The binder covered a patch of β-strands, together with a helix end and neighbouring loops, on the Nocardia flavin reductase RutF, an NADH-FMN oxidoreductase of the DIM6/NTAB family. The patch offered exposed leucines among polar and charged side chains. All structures and binding effects described here were predicted by computation, and none was measured.

Target sequence: MLLRADHSATPAPERCLRLYRKLAAGVCVVSAQAASGPVGLTASTVTSLSLRPPLLLAGLAVGSYTLASIEQSRTFGVHLLGERQRELAEDFASATGTRFDGHDHRHVLGVPVLNDTLGWAVCLLIDARRYGDHVLIVGEVAAVDSAEGQPLIWHDRSFGRLHDRRRIHSIADTHDEMWVNGT

Starting minibinder, 73 residues: MNLPAFDPAQKRRMLAAAREVFSQSRGEEGRIALNFFRKNLLLFVDLSPEERAAVEREDDPDRFLRLMEALLG

This is the structural model for those sequences.
Amino acid sequence: MLLRADHSATPAPERCLRLYRKLAAGVCVVSAQAASGPVGLTASTVTSLSLRPPLLLAGLAVGSYTLASIEQSRTFGVHLLGERQRELAEDFASATGTRFDGHDHRHVLGVPVLNDTLGWAVCLLIDARRYGDHVLIVGEVAAVDSAEGQPLIWHDRSFGRLHDRRRIHSIADTHDEMWVNGT
Amino acid sequence: MNLPAFDPAQKRRMLAAAREVFSQSRGEEGRIALNFFRKNLLLFVDLSPEERAAVEREDDPDRFLRLMEALLG
């Protein structure tokens, strides 16, 4: 009895989801070159990890075709979507819409890259680890670019835009690495 | 958890991608491609000590592609 694990200690998933919905995130498309052609998946789990070396990370659901393609090719693309690209995000969120058919794109270092996004990176997969129902992937950035514009935001089960943005002028502008690195 | 080395199909796809990229890359783009494929080789292809040293030292894109063809072909 006393050595038995307590099966009821974990919070209910719905309580966790209520918390998770409050985390605002940028909307991304993660892409890979599969044997069948370019593929991609909408994700809100992409974040910066390091500047030296330049690393990104993302969490992808176990069993996704795009994840399998990334693991096979060991390369992937990341695209930050602009505020007017909700339809693009919806197209790549569907289980049947993971292919690039009809989306303007090119290849960079052999990786499919969507044109006209807010920014993109091509990554070498340097690590992948399963945590629960997702795989955490780490990519070293080999090529990158960005454009002017505002991000598409995911918050509280809705696509949104930044509202009432104000530029902060402070010591933080001279310590950019401190505020971005590790968050 | 480390990622496993490439199987023969993965090696063929990497070589095909490299041929495409190097044929279209010049100057700085060629150097960027070389560094990308060097890292990919060092991480995911089983190389002898001599082969690893050759991959690490080669800085010419055309010779690097020939090296990849020899290693993966």
């Amino acid at each position: 009895m006393l050595l038995r694990a307590d099966h009821s200690a974990t919070p209910a998933p719905e309580r966790c989801l209520r918390l998770y919905r409050k985390l605002a995130a940028g909307v991304c498309v993660v892409s890979a070159q599969a044997a069948s052609g370019p593929v991609g998946l909408t994700a809100s789990t992409v974040t910066s990890l390091s500047l030296r070396p330049p690393l990104l990370l993302a969490g992808l659901a176990v069993g996704s075709y795009t994840l399998a393609s990334i693991e096979q090719s060991r390369t992937f693309g990341v695209h930050l979507l602009g505020e007017r690209q909700r339809e693009l995000a919806e197209d790549f969120a569907s289980a049947t819409g993971t292919r690039f058919d009809g989306h303007d794109h090119r290849h960079v270092l052999g990786v499919p890259v969507l044109n006209d996004t807010l920014g993109w990176a091509v990554c070498l997969l340097i690590d992948a680890r399963r945590y629960g129902d997702h795989v955490l992937i780490v990519g070293e950035v080999a090529a990158v670019d960005s454009a002017e514009g505002q991000p598409l935001i995911w918050h509280d089960r809705s696509f949104g835009r930044l509202h009432d943005r104000r530029r902060i002028h402070s010591i933080a502008d001279t310590h950019d690495e401190m505020w971005v690195n590790g968050t | 958890m480390n990622l496993p080395a490439f199987d023969p199909a993965q090696k063929r796809r990497m070589l095909a991608a490299a041929r495409e990229v190097f044929s279209q890359s010049r100057g700085e783009e060629g150097r960027i491609a070389l560094n990308f494929f060097r890292k990919n080789l060092l991480l995911f292809v089983d190389l002898s000590p001599e082969e690893r040293a050759a991959v690490e030292r080669e800085d010419d894109p055309d010779r690097f592609l020939r090296l990849m063809e020899a290693l993966l072909g």

In the binder's N-terminal loop, L3 lay against target L125 and D127, while P4 made a backbone hydrogen bond to target R74 and F6 rested on that arginine. From helix 1, Q10 and R13 met target Q72, and V21 reached target L109. Helix 2 set I32 against target L109 and F36 among target T75, L109, L124 and A142. Further along, K39 formed a salt bridge with target E140, N40 and L43 covered target L124, and F44 leaned on target R74. This design was the first lead.

The candidate L3G+P4Y+Q10Y+A33M was strongly disfavored by the calculation. It could not be placed reliably on the target, so its new contacts were unknown. Glycine removed the side chain that had met target L125 and D127, and tyrosine replaced the glutamine bonded to the backbone of target Q72. Either could have contributed.

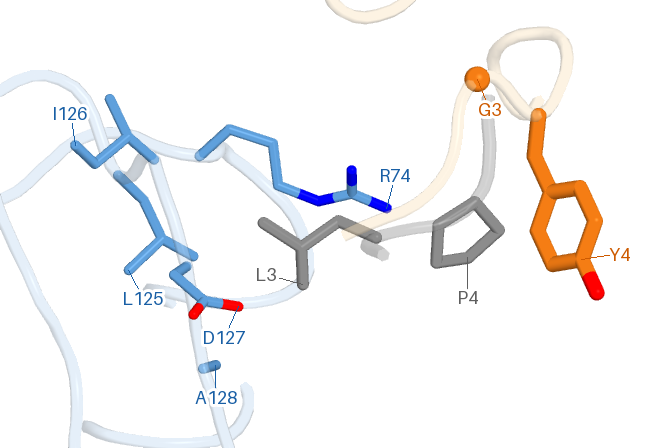
L3G and P4Y overlaid on the earlier pose near target R74 and L125 to A128, with old side chains gray, new ones orange and target residues blue. In every panel, a dashed line is a polar contact in that particular model; the text counts only contacts that most of the models share.

L3E+F6D+R13F+A33L also underperformed badly in silico, with no dependable binding geometry. Acids replaced the hydrophobic L3 and F6, and glutamate at position 3 may have been repelled by target D127, which the leucine had touched.

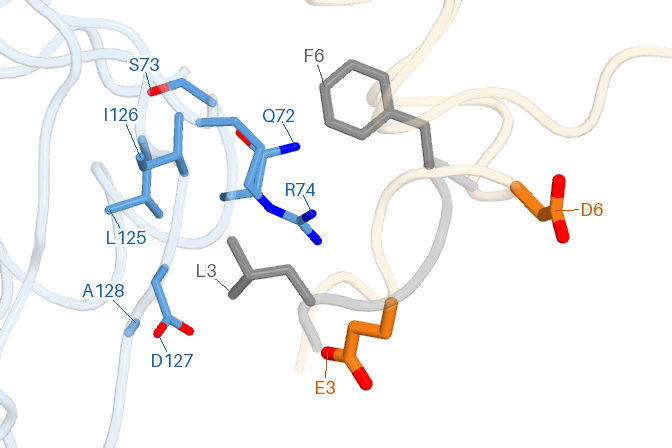
L3E and F6D overlaid on the earlier pose near target R74, L125 and D127.

Q10E+F36L+N40A+F44Q was expected to reduce affinity sharply. No clear complex emerged. Shrinking F36 and N40 plausibly uncovered target L124, while F44Q removed a ring from target R74.

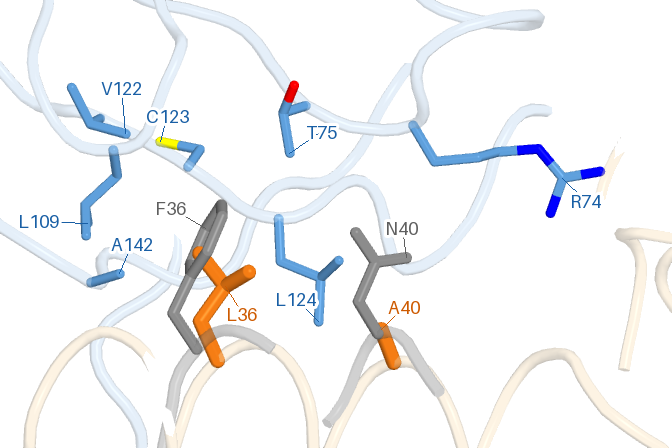
F36L and N40A beside target T75, L109, L124 and A142.

A33V+K39I was predicted to be very harmful, and the binder's placement became uncertain. Isoleucine could not replace lysine's charge pairing with target E140. A33 had only grazed target L109, and β-branched valine may have suited its helix less well.

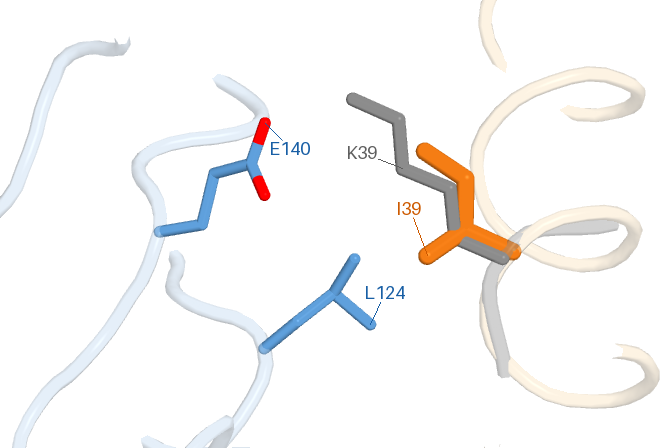
K39I beside target L124 and E140.

The calculation heavily disfavored L3F+Q10T+R13K+F36N, leaving its orientation unresolved. One likely cost was putting a small polar amide where the F36 ring had joined the nonpolar side chains of target L109, L124 and A142.

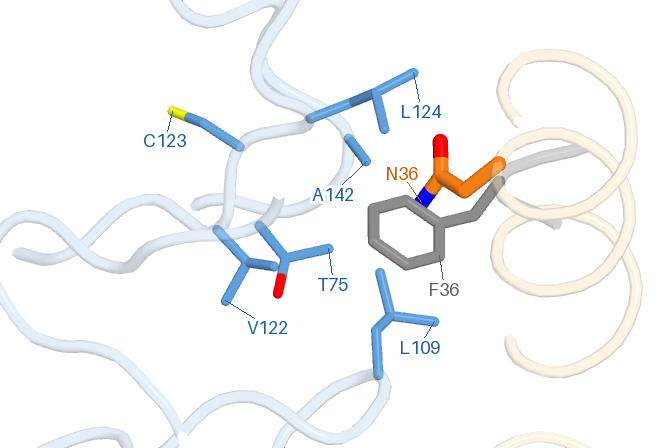
F36N overlaid on the earlier pose near target T75, L109, L124 and A142.

F6Q+A33T fell far below the current lead in silico and gave no trustworthy arrangement. An aromatic ring can lie along an arginine, so glutamine may have been a poor replacement against target R74. Threonine also introduced β-branching into helix 2.

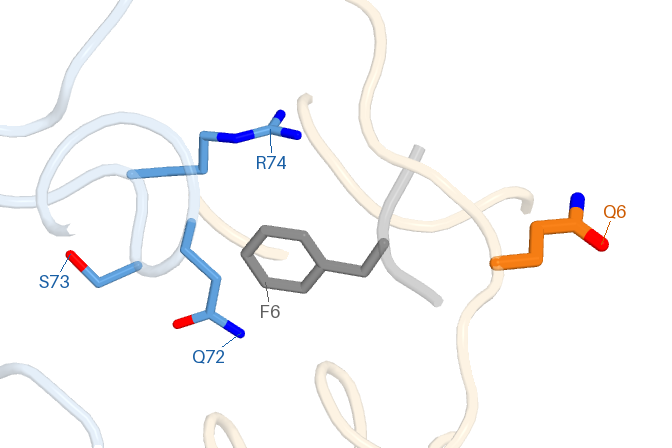
F6Q overlaid on the earlier pose near target Q72, S73 and R74.

With Q10M+A33L+F36I+F44W, the modelled interface deteriorated severely, and new contacts could not be assigned. Hydrophobicity alone seemed insufficient: isoleucine lacked the broad face of F36, and methionine lacked the amide of Q10, which had sat against target Q72.

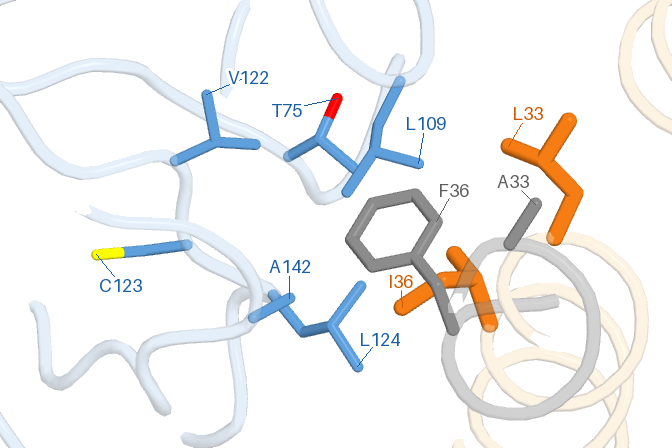
F36I and A33L beside target T75, L109, L124 and A142.

A large loss of affinity was predicted for L3K+A33F+N40T+F44M, which found no convincing position. Charge replaced the leucine beside target L125, a ring was lost from target R74, and F33 may have crowded target L109.

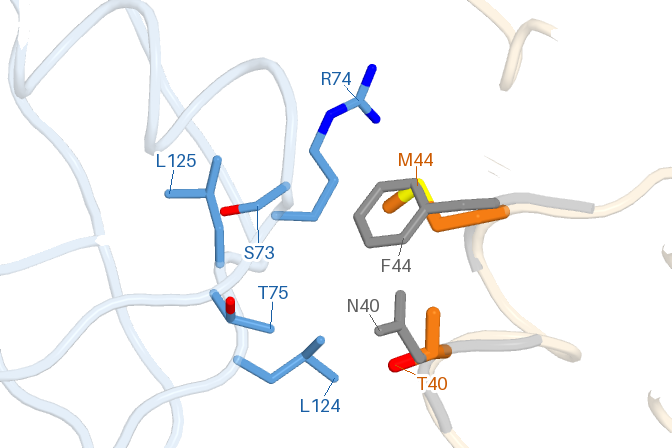
F44M and N40T overlaid on the earlier pose near target R74, T75 and L124.

F6Q+Q10E+R13Q+I32E was strongly disfavored in the calculation, despite new polar contacts. Q6 and Q13 hydrogen-bonded to the backbones of target Q72 and Q33, respectively, and E10 traded its bond to target Q72 for a salt bridge with target R74. However, E32 only brushed target L109, where isoleucine had packed. The polar gains perhaps could not repay the lost hydrophobic burial.

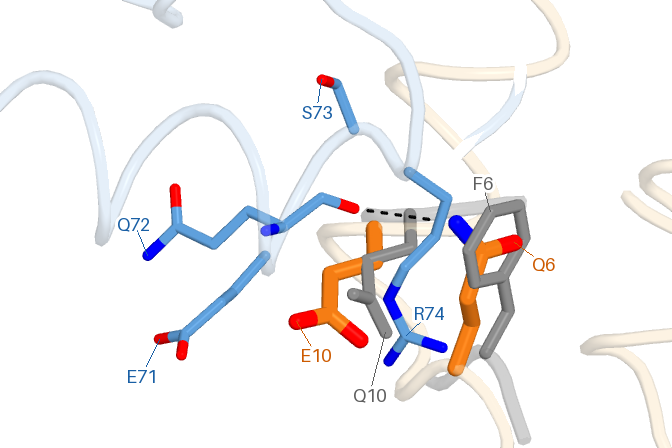
Q10E and F6Q beside target E71, Q72, S73 and R74.

F36M+L43V was predicted to be highly harmful, with no reliable bound structure. Both original residues had covered target L124, and a flexible methionine paired with a shorter valine probably fitted that surface less closely.

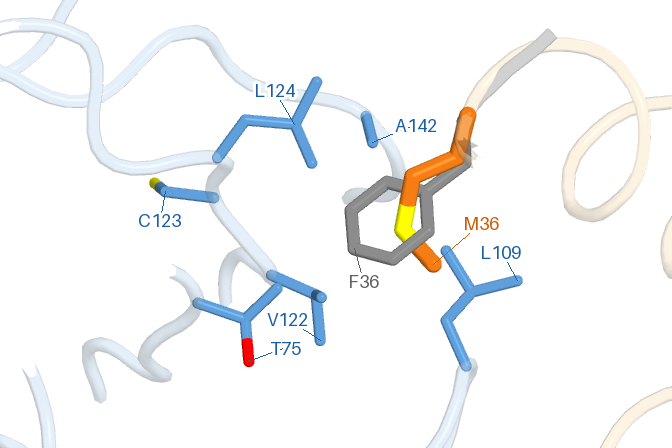
F36M beside target T75, L109, L124 and A142.

F6M+A33Q underperformed by a wide margin in silico. M6 still met target R74, binder Q33 settled against target L109, Q10 gained a hydrogen bond to the backbone of target E71, and K39 reached target L124. These contacts did not explain the decline.

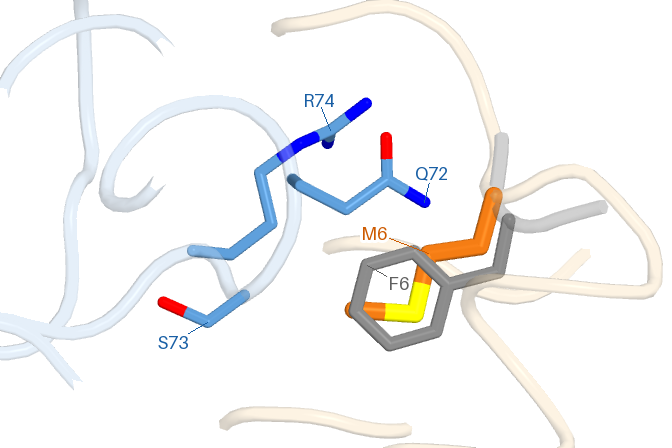
F6M beside target Q72, S73 and R74.

P4E+F6W was expected to reduce affinity greatly. E4 kept the backbone bond to target R74 and W6 still lay against it, but N40 lost contact with target L124. Removing proline's rigidity or enlarging the ring may have unsettled the fit.

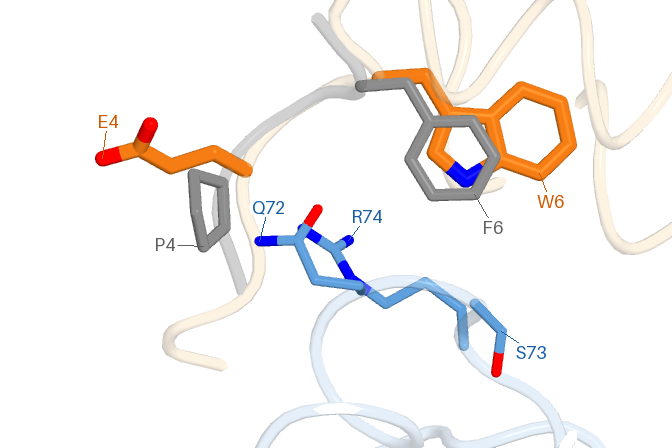
F6W and P4E beside target Q72, S73 and R74.

A9E+N40M was favored by the calculation and became the current lead. Asparagine had touched target L124, whereas methionine extended to target T75 as well. R13 gained a hydrogen bond to the backbone of target Q33 and contact with target A35, and K39 reached target L124, although L3 lost contact with target D127. A longer nonpolar side chain plausibly suited the leucine and threonine beneath it. E9 made no persistent target contact, but its contribution was not tested separately.

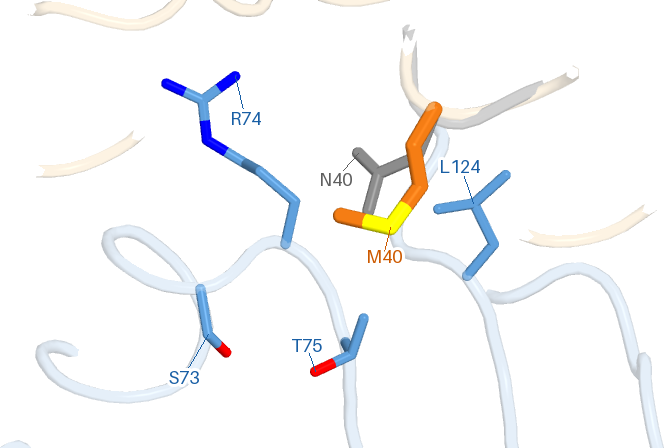
N40M beside target S73, R74, T75 and L124.

On that background, R13T+I32L+K39N+L43P was predicted to be harmful. T13 hydrogen-bonded to target Q72 in place of arginine's contacts with target Q33 and A35, while L32 stayed on target L109. N39 lost the salt bridge to target E140, P43 left target L124, and F44 lost target R74. Proline may also have distorted helix 2, and gains elsewhere, including F36 against target V122, did not compensate.

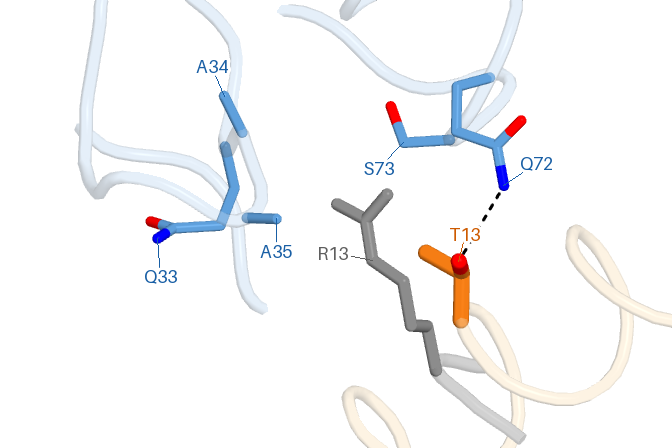
R13T beside target Q33, A35 and Q72.

The modelled interface deteriorated markedly with F6Y+L43V. Y6 stayed on target R74 and added a hydrogen bond to the backbone of target S73. V43 no longer held target L124, although F44 now touched it. The earlier L43V candidate had also fared badly, which cast suspicion on valine without isolating it.

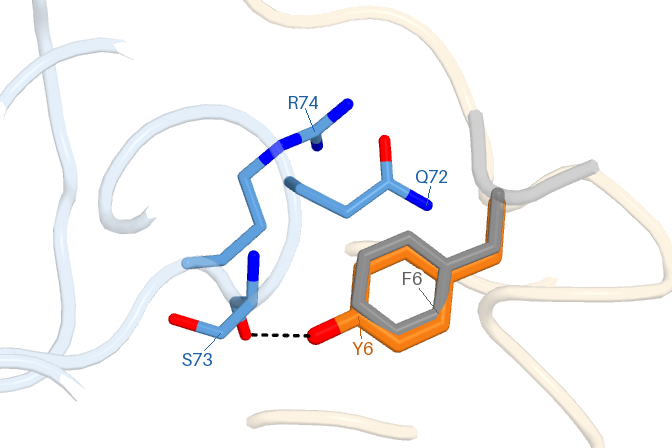
F6Y beside target Q72, S73 and R74.

M1S+D7S+S23A+F44Y outperformed the current lead in silico, and all four substitutions were carried forward. Y44 kept its ring on target R74 and added a hydrogen bond to the backbone of target L125. S1 replaced methionine's packing against target I126 with a bond to that residue's backbone. K39 gained packing against target E140, while L3 lost a contact with target I126. S7 and A23 had no lasting target contacts, so pairing with the strand's backbone was a plausible benefit, though no single substitution could be credited.

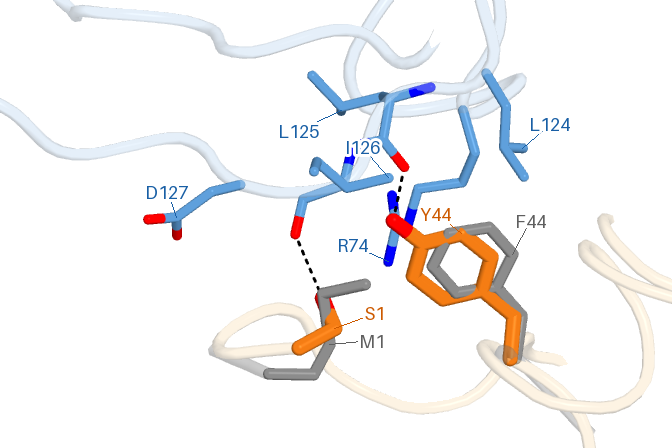
F44Y and M1S beside target R74, L125 and I126.

N2F+L3F+E9D+F36Q was expected to weaken binding substantially. N2 had hydrogen-bonded to target D127 and the backbone of target A128 and rested on target R129, and F2 kept none of this. Q36 only skimmed the patch that phenylalanine had filled, and S1 lost its bond to target I126. F3 added contact with target I126, apparently too little to compensate, and D9 remained off the interface.

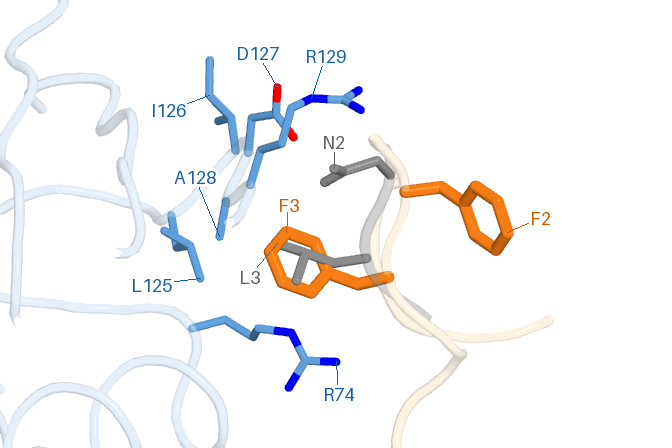
L3F and N2F beside target R74 and L125 to R129.

The calculation strongly disfavored N2D+L3W+Q10H+F36G, for which no credible complex was obtained. Glycine removed the ring from the target L109 and L124 patch and probably loosened helix 2, while D2 risked repulsion from target D127.

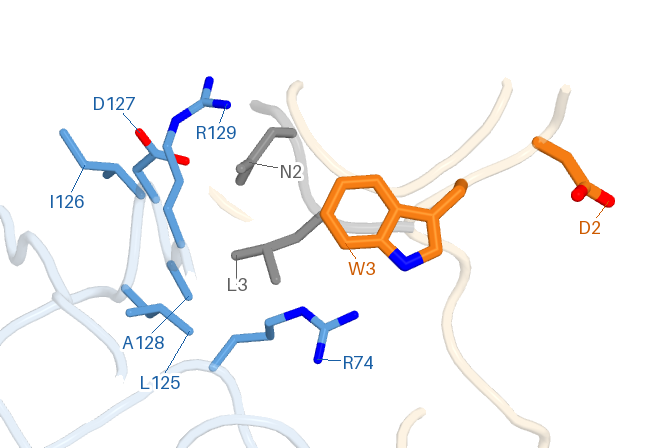
L3W and N2D overlaid on the earlier pose near target R74 and L125 to R129.

The best design overall carried M1S+D7S+A9E+S23A+N40M+F44Y. It far outperformed the starting design in silico, and its interface was predicted with confidence.

Final sequence: SNLPAFSPEQKRRMLAAAREVFAQSRGEEGRIALNFFRKMLLLYVDLSPEERAAVEREDDPDRFLRLMEALLG

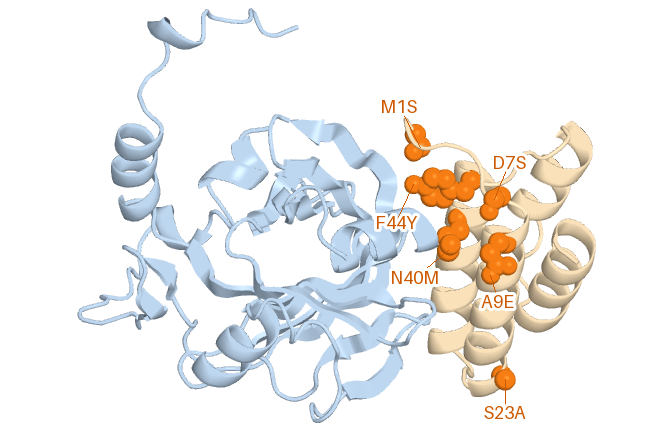
The whole final complex, with the target pale blue, the binder pale orange and side chains that differ from the start as orange spheres.

Taken together, the predictions favored a hydrophobic helix 2 face over target T75, L109, L124 and A142. It consisted of an aromatic F36, a long nonpolar M40 and aliphatic I32 and L43, with a positive K39 alongside to pair with target E140. Around target R74, they favored the rings of F6 and Y44 and the backbone bond from P4, with Q10 bonded to nearby target Q72. Along the target strand from L125 to R129, the preferred design combined packing by L3 with hydrogen bonds from S1, N2 and Y44.

Candidates that replaced L3, F6, Q10 or F36, enlarged A33, shortened L43 or removed the charge of K39 were all disfavored, although those substitutions always came with others. The predictions favored added hydrogen bonds and longer nonpolar reach where the existing hydrophobic contacts and the salt bridge to target E140 were preserved.